Scientist: The target is DNA-directed RNA polymerase subunit Rpo6 from Desulfurococcaceae: MASEITRIYEEVFSKRMTRFEVARVVGARALQLSMGAPPVIDVSSLPVKDPVYIAIKEVLTGLLPMSIRRVRDGRGELVPIGRLLTPSVRRSLEVVLESWDISRRV

The starting binder is a nanobody, numbered sequentially along its chain: EVKLVESGGGLVQPGGSLRLSCAASGFTFSNFLMGWYRQTPGKQRDLVADIGPDGSTDYGDSVKGRFTISRDNTKNTVYLQMNSLKPEDTAVYYCAAARLGGGLQEYWGQGTQVTVSS

The two are predicted to dock like this:
């Protein structure tokens, strides 16, 4: 009984985010920032002040206090995103930031 | 107007194969993450596979090794080759498109039924 609950917890928190879930988190966070929410990172030194760029940086820190909803056995659960990024998702986000940096060069 | 149109679904016996296609229009296809989700009644859509603009792929655990996602940027089309099909693969399969860094831009097709039964 206790070991089954622990196993379920580990499954929920060990599952990686899909790249579609990451896109939703970035979009939702960018909207919050554009509406005036304070960033959780220091933005004063960033090369780009666009809310989407900031949102991606925040996701990569793992400090963003957001959750995604996942369905498990027909029930919805909230899973914190800070534990869900994989190397492949991290690399995908880094590629987006790199393309922004290139588009900003004179 | 954005359109995602799935085709290639149908009825197949266990162990068989199908190839799904999703033709896309109305956006810059080469910049988008493309993917396939599936849904059985009463459940949320589950990721089957996705493919990034750089060609990188991810697969759901239950289909890895049996399904292959690919894309053809000259035809604005994403494909799902499904081999060694099992009854548990029965679902409506949806094509999806999203852009990392594109805000809340996420698009879905209408779905194509895949039925695997003995």
């Amino acid at each position: 009984m206790a070991s089954e609950i622990t196993r379920i917890y580990e499954e929920v928190f060990s599952k990686r985010m899909t790249r579609f879930e990451v896109a939703r988190v970035v979009g939702a966070r960018a909207l919050q920032l554009s509406m005036g929410a304070p960033p959780v990172i220091d933005v004063s030194s960033l090369p780009v002040k666009d809310p989407v760029y900031i949102a991606i940086k925040e996701v990569l820190t793992g400090l963003l206090p957001m959750s995604i909803r996942r369905v498990r056995d027909g029930r919805g659960e909230l899973v914190p995103i800070g534990r869900l990024l994989t190397p492949s998702v991290r690399r995908s986000l880094e590629v987006v930031l790199e393309s922004w940096d290139i588009s900003r060069r004179v | 107007e954005v359109k995602l149109v799935e085709s290639g679904g149908g009825l197949v016996q266990p162990g068989g194969s199908l190839r799904l296609s999703c033709a896309a229009s109305g956006f810059t296809f080469s910049n988008f993450l493309m993917g396939w989700y599936r849904q059985t009644p009463g459940k949320q859509r589950d990721l089957v596979a996705d493919i990034g603009p750089d060609g990188s792929t991810d697969y759901g655990d239950s289909v890895k090794g049996r399904f292959t996602i690919s894309r053809d940027n000259t035809k604005n089309t994403v494909y799902l080759q499904m081999n060694s099909l099992k009854p548990e693969d029965t679902a409506v399969y949806y094509c999806a498109a999203a852009r990392l860094g594109g805000g809340l831009q996420e698009y879905w097709g209408q779905g194509t039924q895949v039925t695997v039964s003995s």

Colleague: Every structure and outcome here is predicted by computation rather than measured.

Scientist: The first trial is Ala97Trp, in the binder's CDR3, where the alanine only grazes target Phe20. What happens?

Colleague: The variant is predicted to bind worse, and it has no reliable pose on the target. The bulky indole may not fit at the base of the loop.

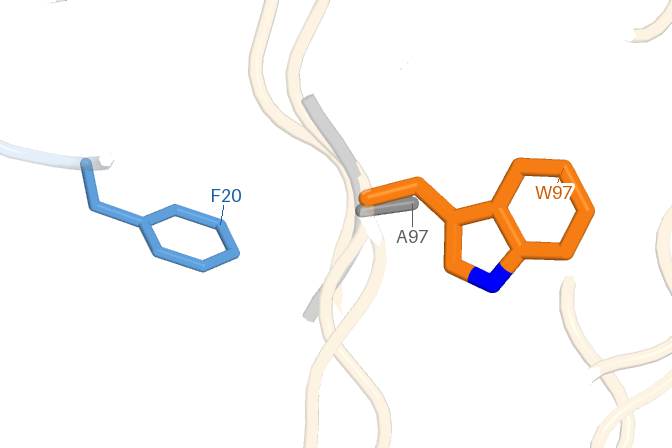
Ala97Trp beside target Phe20, with the old side chain in gray, the new one in orange and target residues in blue. These views use one predicted model apiece and draw its polar contacts as dashes; the text follows the consensus of the predictions, so the two can differ.

Scientist: In CDR2, Gly52 sits at the edge of contact with target Arg19. What does Gly52Lys do?

Colleague: Predicted affinity falls sharply, and the binder cannot be placed with confidence. A long, positive side chain could both crowd and repel the arginine.

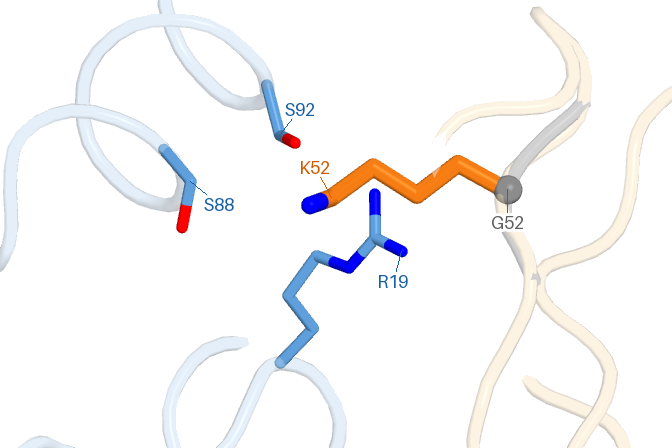
Gly52Lys overlaid on the earlier pose, with target Arg19, Ser88 and Ser92.

Scientist: Gly102 in CDR3 has no consistent contact with the target. How does Gly102Arg fare?

Colleague: The modelled interface improves, so this edit enters the parent sequence. The arginine lies against target Ala30, Leu31 and Ser34. Binder Leu100 also picks up target Val26, while binder Leu104 leaves target Gly27. The long side chain probably helps by covering a stretch of helix that glycine cannot reach.

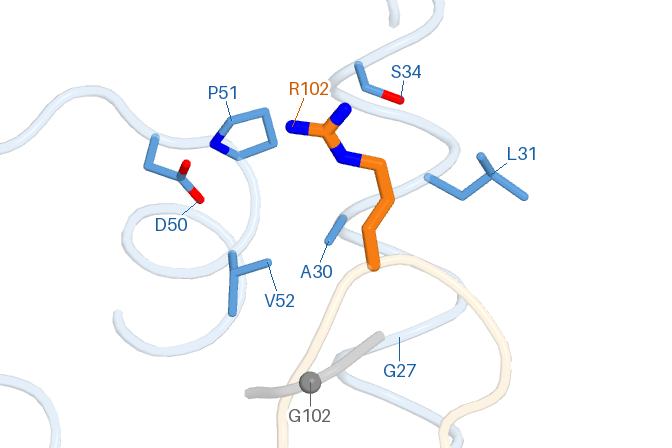
Gly102Arg with the old binder overlaid on the new pose, showing target Gly27, Ala30, Leu31 and Ser34.

Scientist: Ala98, also in CDR3, rests against target Phe20. What about Ala98Leu?

Colleague: That is predicted to destabilize the complex severely. Leucine touches target Phe20 and Ala23, and binder Arg102 gains a salt bridge to the target's Asp50, but binder Leu100 loses Ala23. The added bulk may push the loop out of its seat.

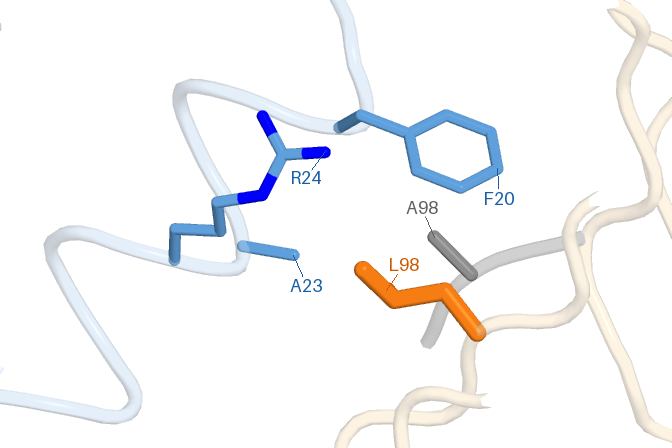
Ala98Leu with target Phe20, Ala23 and Arg24.

Scientist: Gly35 in CDR1 just brushes target Phe20. What comes of Gly35Phe?

Colleague: The binder is predicted to bind far worse, and no convincing pose emerges. Glycine may leave room for the target's ring, a space that a second ring would fill.

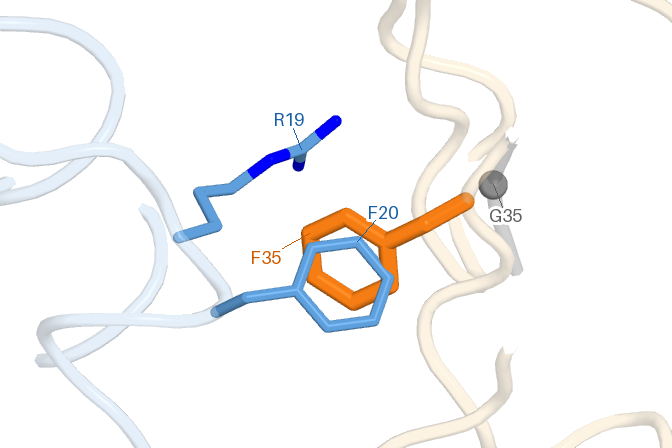
Gly35Phe overlaid on the earlier pose, with target Arg19 and Phe20.

Scientist: The binder's Asp50, in CDR2, forms a salt bridge with target Arg19 and touches Phe20. And Asp50Ile?

Colleague: The modelled interface deteriorates badly, leaving the binder's placement uncertain. Isoleucine cannot pair with the arginine's charge, and hydrophobic surface seems a poor substitute here.

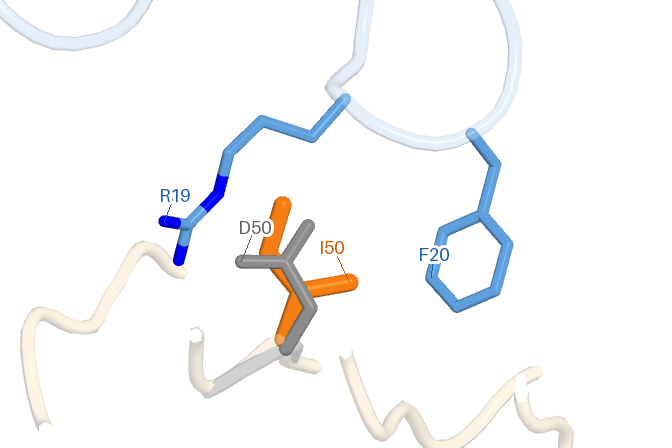
Asp50Ile overlaid on the earlier pose, with target Arg19 and Phe20.

Scientist: Ser56 in CDR2 hydrogen-bonds to target Arg19 through both backbone and side chain. What does Ser56Trp change?

Colleague: Predicted affinity falls. Tryptophan keeps the backbone bond and leans on target Ser88, which also gains a hydrogen bond from binder Asp58. Those additions apparently do not repay the loss of the hydroxyl's bond to Arg19.

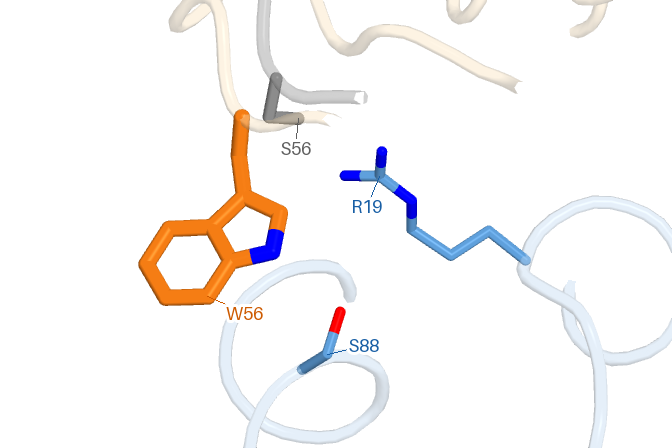
Ser56Trp with target Arg19 and Ser88.

Scientist: Asp50Glu lengthens the binder acid that pairs with target Arg19 beside Phe20. How does it compare?

Colleague: It is predicted to bind worse. Glutamate keeps the salt bridge, adds a hydrogen bond to the Arg19 backbone and contacts target Thr18, Arg19 and Phe20, while binder Leu100 reaches target Val52. These contacts do not explain the decline.

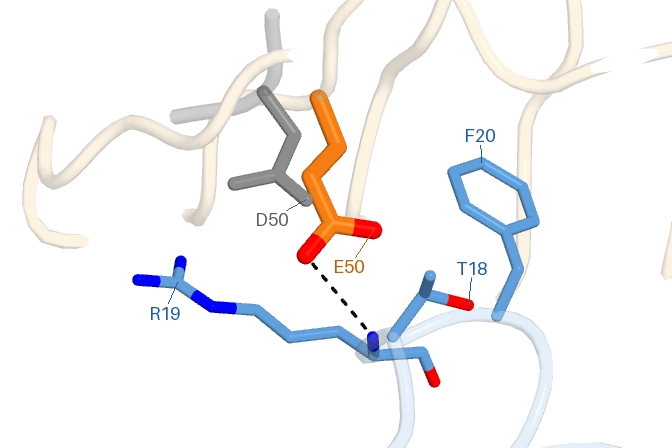
Asp50Glu with target Thr18, Arg19 and Phe20.

Scientist: Glu106 in CDR3 makes a salt bridge with target Arg24. What happens with Glu106Asp?

Colleague: The edit is predicted to destabilize the complex, although the bridge survives. Binder Arg102 now meets target Trp100 and binder Leu104 regains target Gly27, but binder Leu100 loses target Val26. The loop may have to shift for the shorter acid to reach its partner.

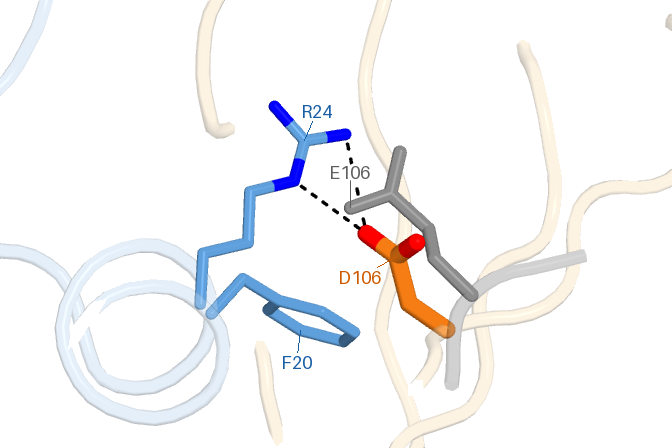
Glu106Asp with target Phe20 and Arg24.

Scientist: Leu33 in CDR1 lies against target Arg19 and Phe20. What is the result of Leu33Val?

Colleague: Predicted affinity falls steeply, with no dependable pose. Valine is also hydrophobic, but it is shorter and branches closer to the backbone, so it probably cannot span those two residues.

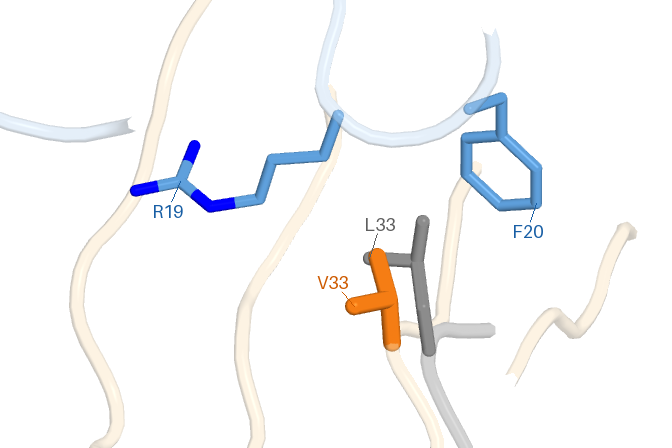
Leu33Val with target Arg19 and Phe20.

Scientist: Back at binder Gly52, with its faint contact to target Arg19, what does Gly52Tyr give?

Colleague: A variant predicted to bind much worse, with no trustworthy placement. Since neutral tyrosine fares like lysine, size looks a likelier cause than charge alone.

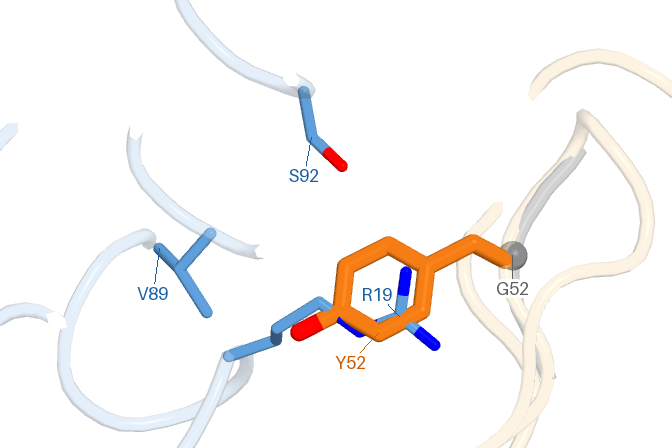
Gly52Tyr overlaid on the earlier pose, with target Arg19, Val89 and Ser92.

Scientist: Glu106Val puts a hydrophobic residue where the binder pairs with target Arg24. What follows?

Colleague: The modelled interface deteriorates. Valine touches Arg24 but cannot form the salt bridge. As with aspartate, binder Arg102 gains target Trp100 and binder Leu100 loses target Val26. Together, the two edits suggest that this position needs glutamate's reach, probably along with its charge.

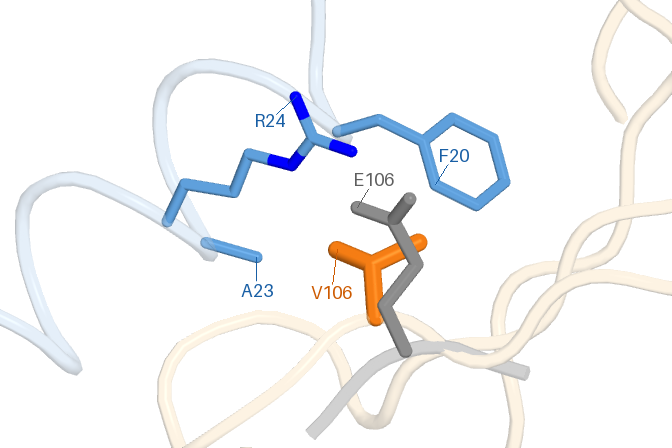
Glu106Val with target Phe20, Ala23 and Arg24.

Scientist: In the parent sequence, Gly103 of CDR3 shares a backbone-to-backbone hydrogen bond with target Gly27. How about Gly103Val?

Colleague: Predicted affinity falls. The bond disappears, and valine finds no lasting contact. Glycine's small size and flexibility likely let the two backbones approach closely.

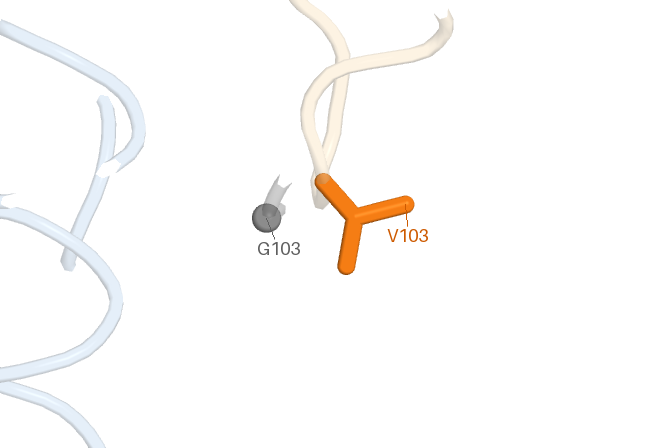
Gly103Val with the old binder overlaid on the new pose and no target residue near enough to draw.

Scientist: Binder Leu100, in CDR3, sits among target Ala23, Val26, Leu93 and Val96. What does Leu100Met do?

Colleague: Predicted affinity is essentially unchanged, so leucine stays. Methionine touches the same residues, which suggests that this hydrophobic patch accepts either of these similarly sized side chains.

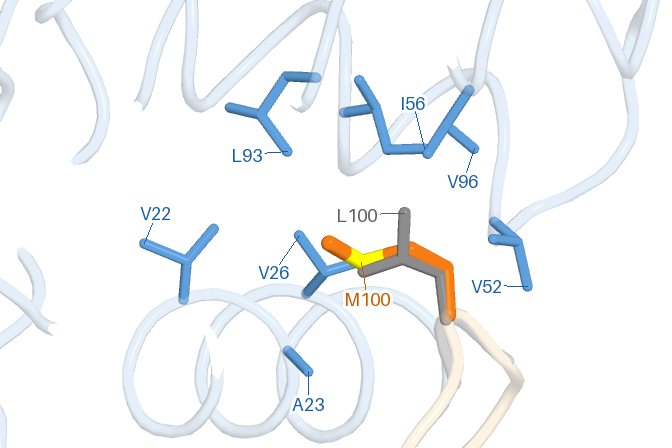
Leu100Met with target residues including Ala23, Val26, Leu93 and Val96.

Scientist: And Leu100Tyr, which puts an aromatic ring on that same patch?

Colleague: It is predicted to bind better, and Tyr100 joins Arg102 in the parent sequence. Tyrosine keeps leucine's partners and adds target Val22 and Ile56, while binder Asp58 gains a hydrogen bond to target Ser88. The larger side chain seems to fill the space between the target's helices more completely.

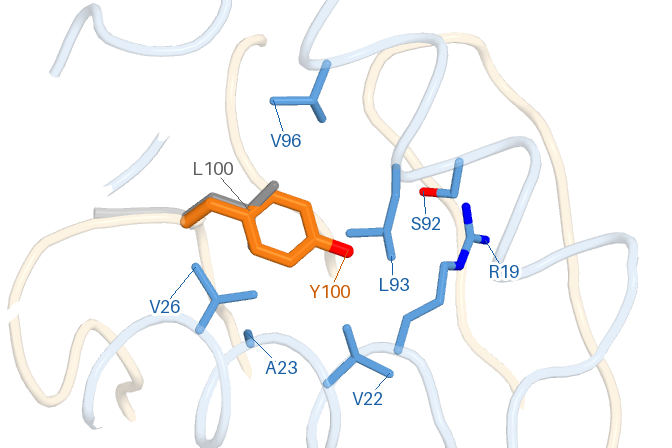
Leu100Tyr with target residues including Val22, Ala23, Val26, Leu93 and Val96.

Scientist: Binder Gly52 still only skims target Arg19. What happens with Gly52Ser?

Colleague: The modelled interface holds about level, and glycine stays. Serine lightly touches target Arg19 and Ser92. Binder Asp50 now presses against Arg19, while binder Ser56 loses its backbone bond to it. There appears to be room for a small side chain, but no benefit.

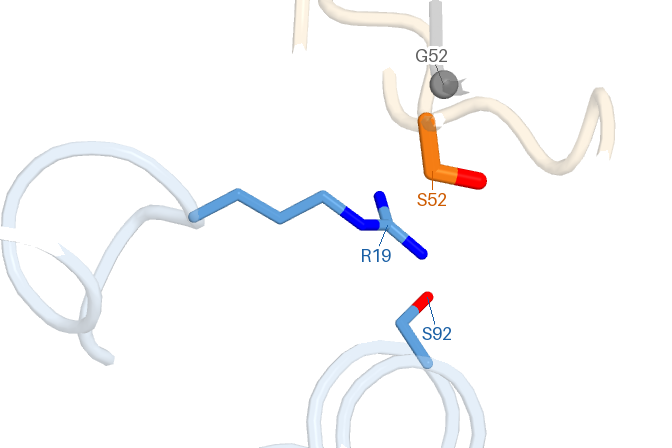
Gly52Ser with target Arg19 and Ser92.

Scientist: With Tyr100 in place, binder Ala98 still contacts target Phe20. How does Ala98Leu fare in this setting?

Colleague: Again, predicted affinity falls a long way. Leucine touches target Phe20 and Ala23 as before. The contacts show no clear cause this time, but the repeated result suggests that leucine is too large here.

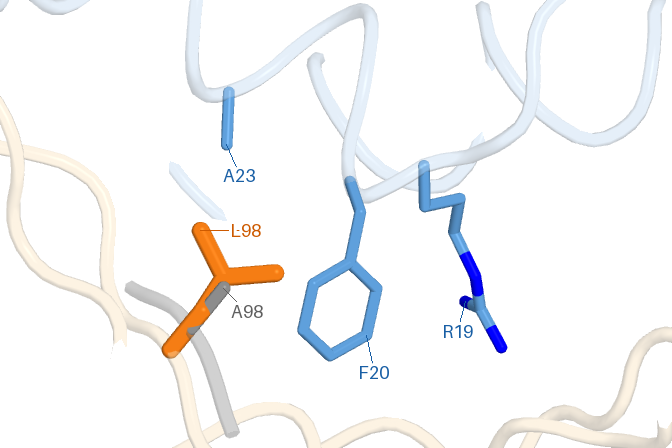
Ala98Leu with target Arg19, Phe20 and Ala23.

Scientist: Binder Tyr100 contacts target Val22, Ala23, Val26, Ile56, Leu93 and Val96. What about Tyr100Arg?

Colleague: That is predicted to destabilize the complex greatly. Arginine merely grazes target Ser92 and Val96. Binder Asp58 also moves its salt bridge from target Arg19 to Arg16 and loses its bond to Ser88. Burying a charge in a hydrophobic patch is costly, which probably keeps the arginine out.

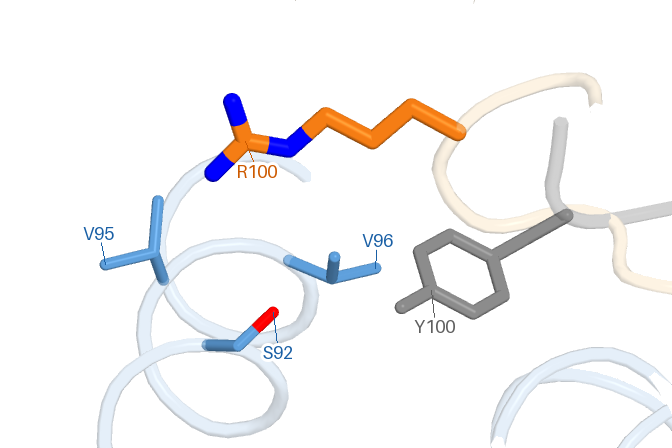
Tyr100Arg with the old binder overlaid on the new pose, showing target Ser92, Val95 and Val96.

Scientist: Tyr100Phe keeps the ring on that patch, without the hydroxyl. What is the outcome?

Colleague: Phenylalanine is predicted to bind worse than tyrosine. It retains every partner except target Ile56. The hydroxyl may contribute through extra reach, since no hydrogen bond from it to the target is evident.

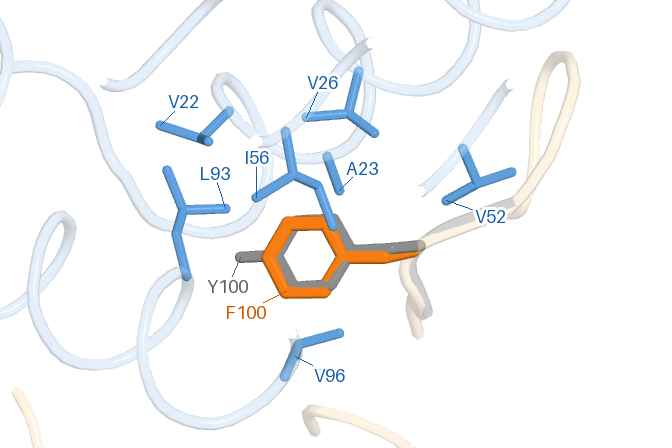
Tyr100Phe with target residues including Val22, Ala23, Val26, Ile56, Leu93 and Val96.

Scientist: Which design comes out best overall?

Colleague: The one carrying Gly102Arg and Leu100Tyr. It is predicted to bind far better than the start, though confidence in its modelled interface is only moderate. Its sequence is: EVKLVESGGGLVQPGGSLRLSCAASGFTFSNFLMGWYRQTPGKQRDLVADIGPDGSTDYGDSVKGRFTISRDNTKNTVYLQMNSLKPEDTAVYYCAAARYGRGLQEYWGQGTQVTVSS

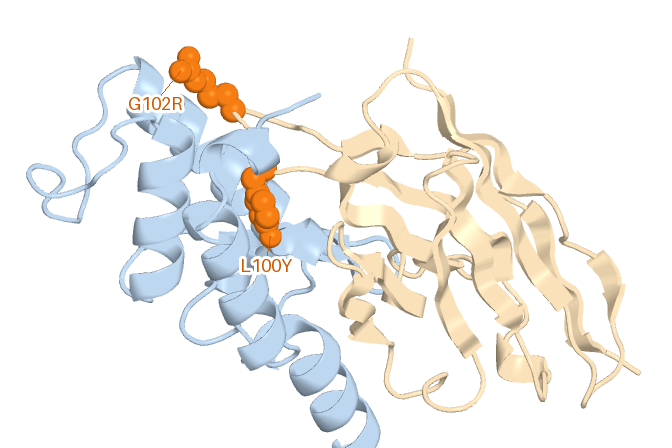
The whole final complex, with the target in pale blue, the binder in pale orange and the side chains of Arg102 and Tyr100 as orange spheres.

Scientist: So what does this target want from a binder?

Colleague: The predictions favor a polar cluster around target Arg19, made of binder Asp50, Ser56 and Asp58, and a close fit around target Phe20 from binder Leu33, Tyr37, Ala96 and Ala98. In CDR3, they favor tyrosine at 100 for the hydrophobic patch between helices, arginine at 102 along target Ala30 and Ser34, glycine at 103 for the backbone bond, and glutamate at 106 opposite target Arg24.

They argue against bulk at binder positions 35, 52, 56, 97 and 98, a shorter side chain at 33 and a positive charge at 100. At 50 and 106, they favor keeping the starting acids, since even an exchange between aspartate and glutamate lowers predicted affinity.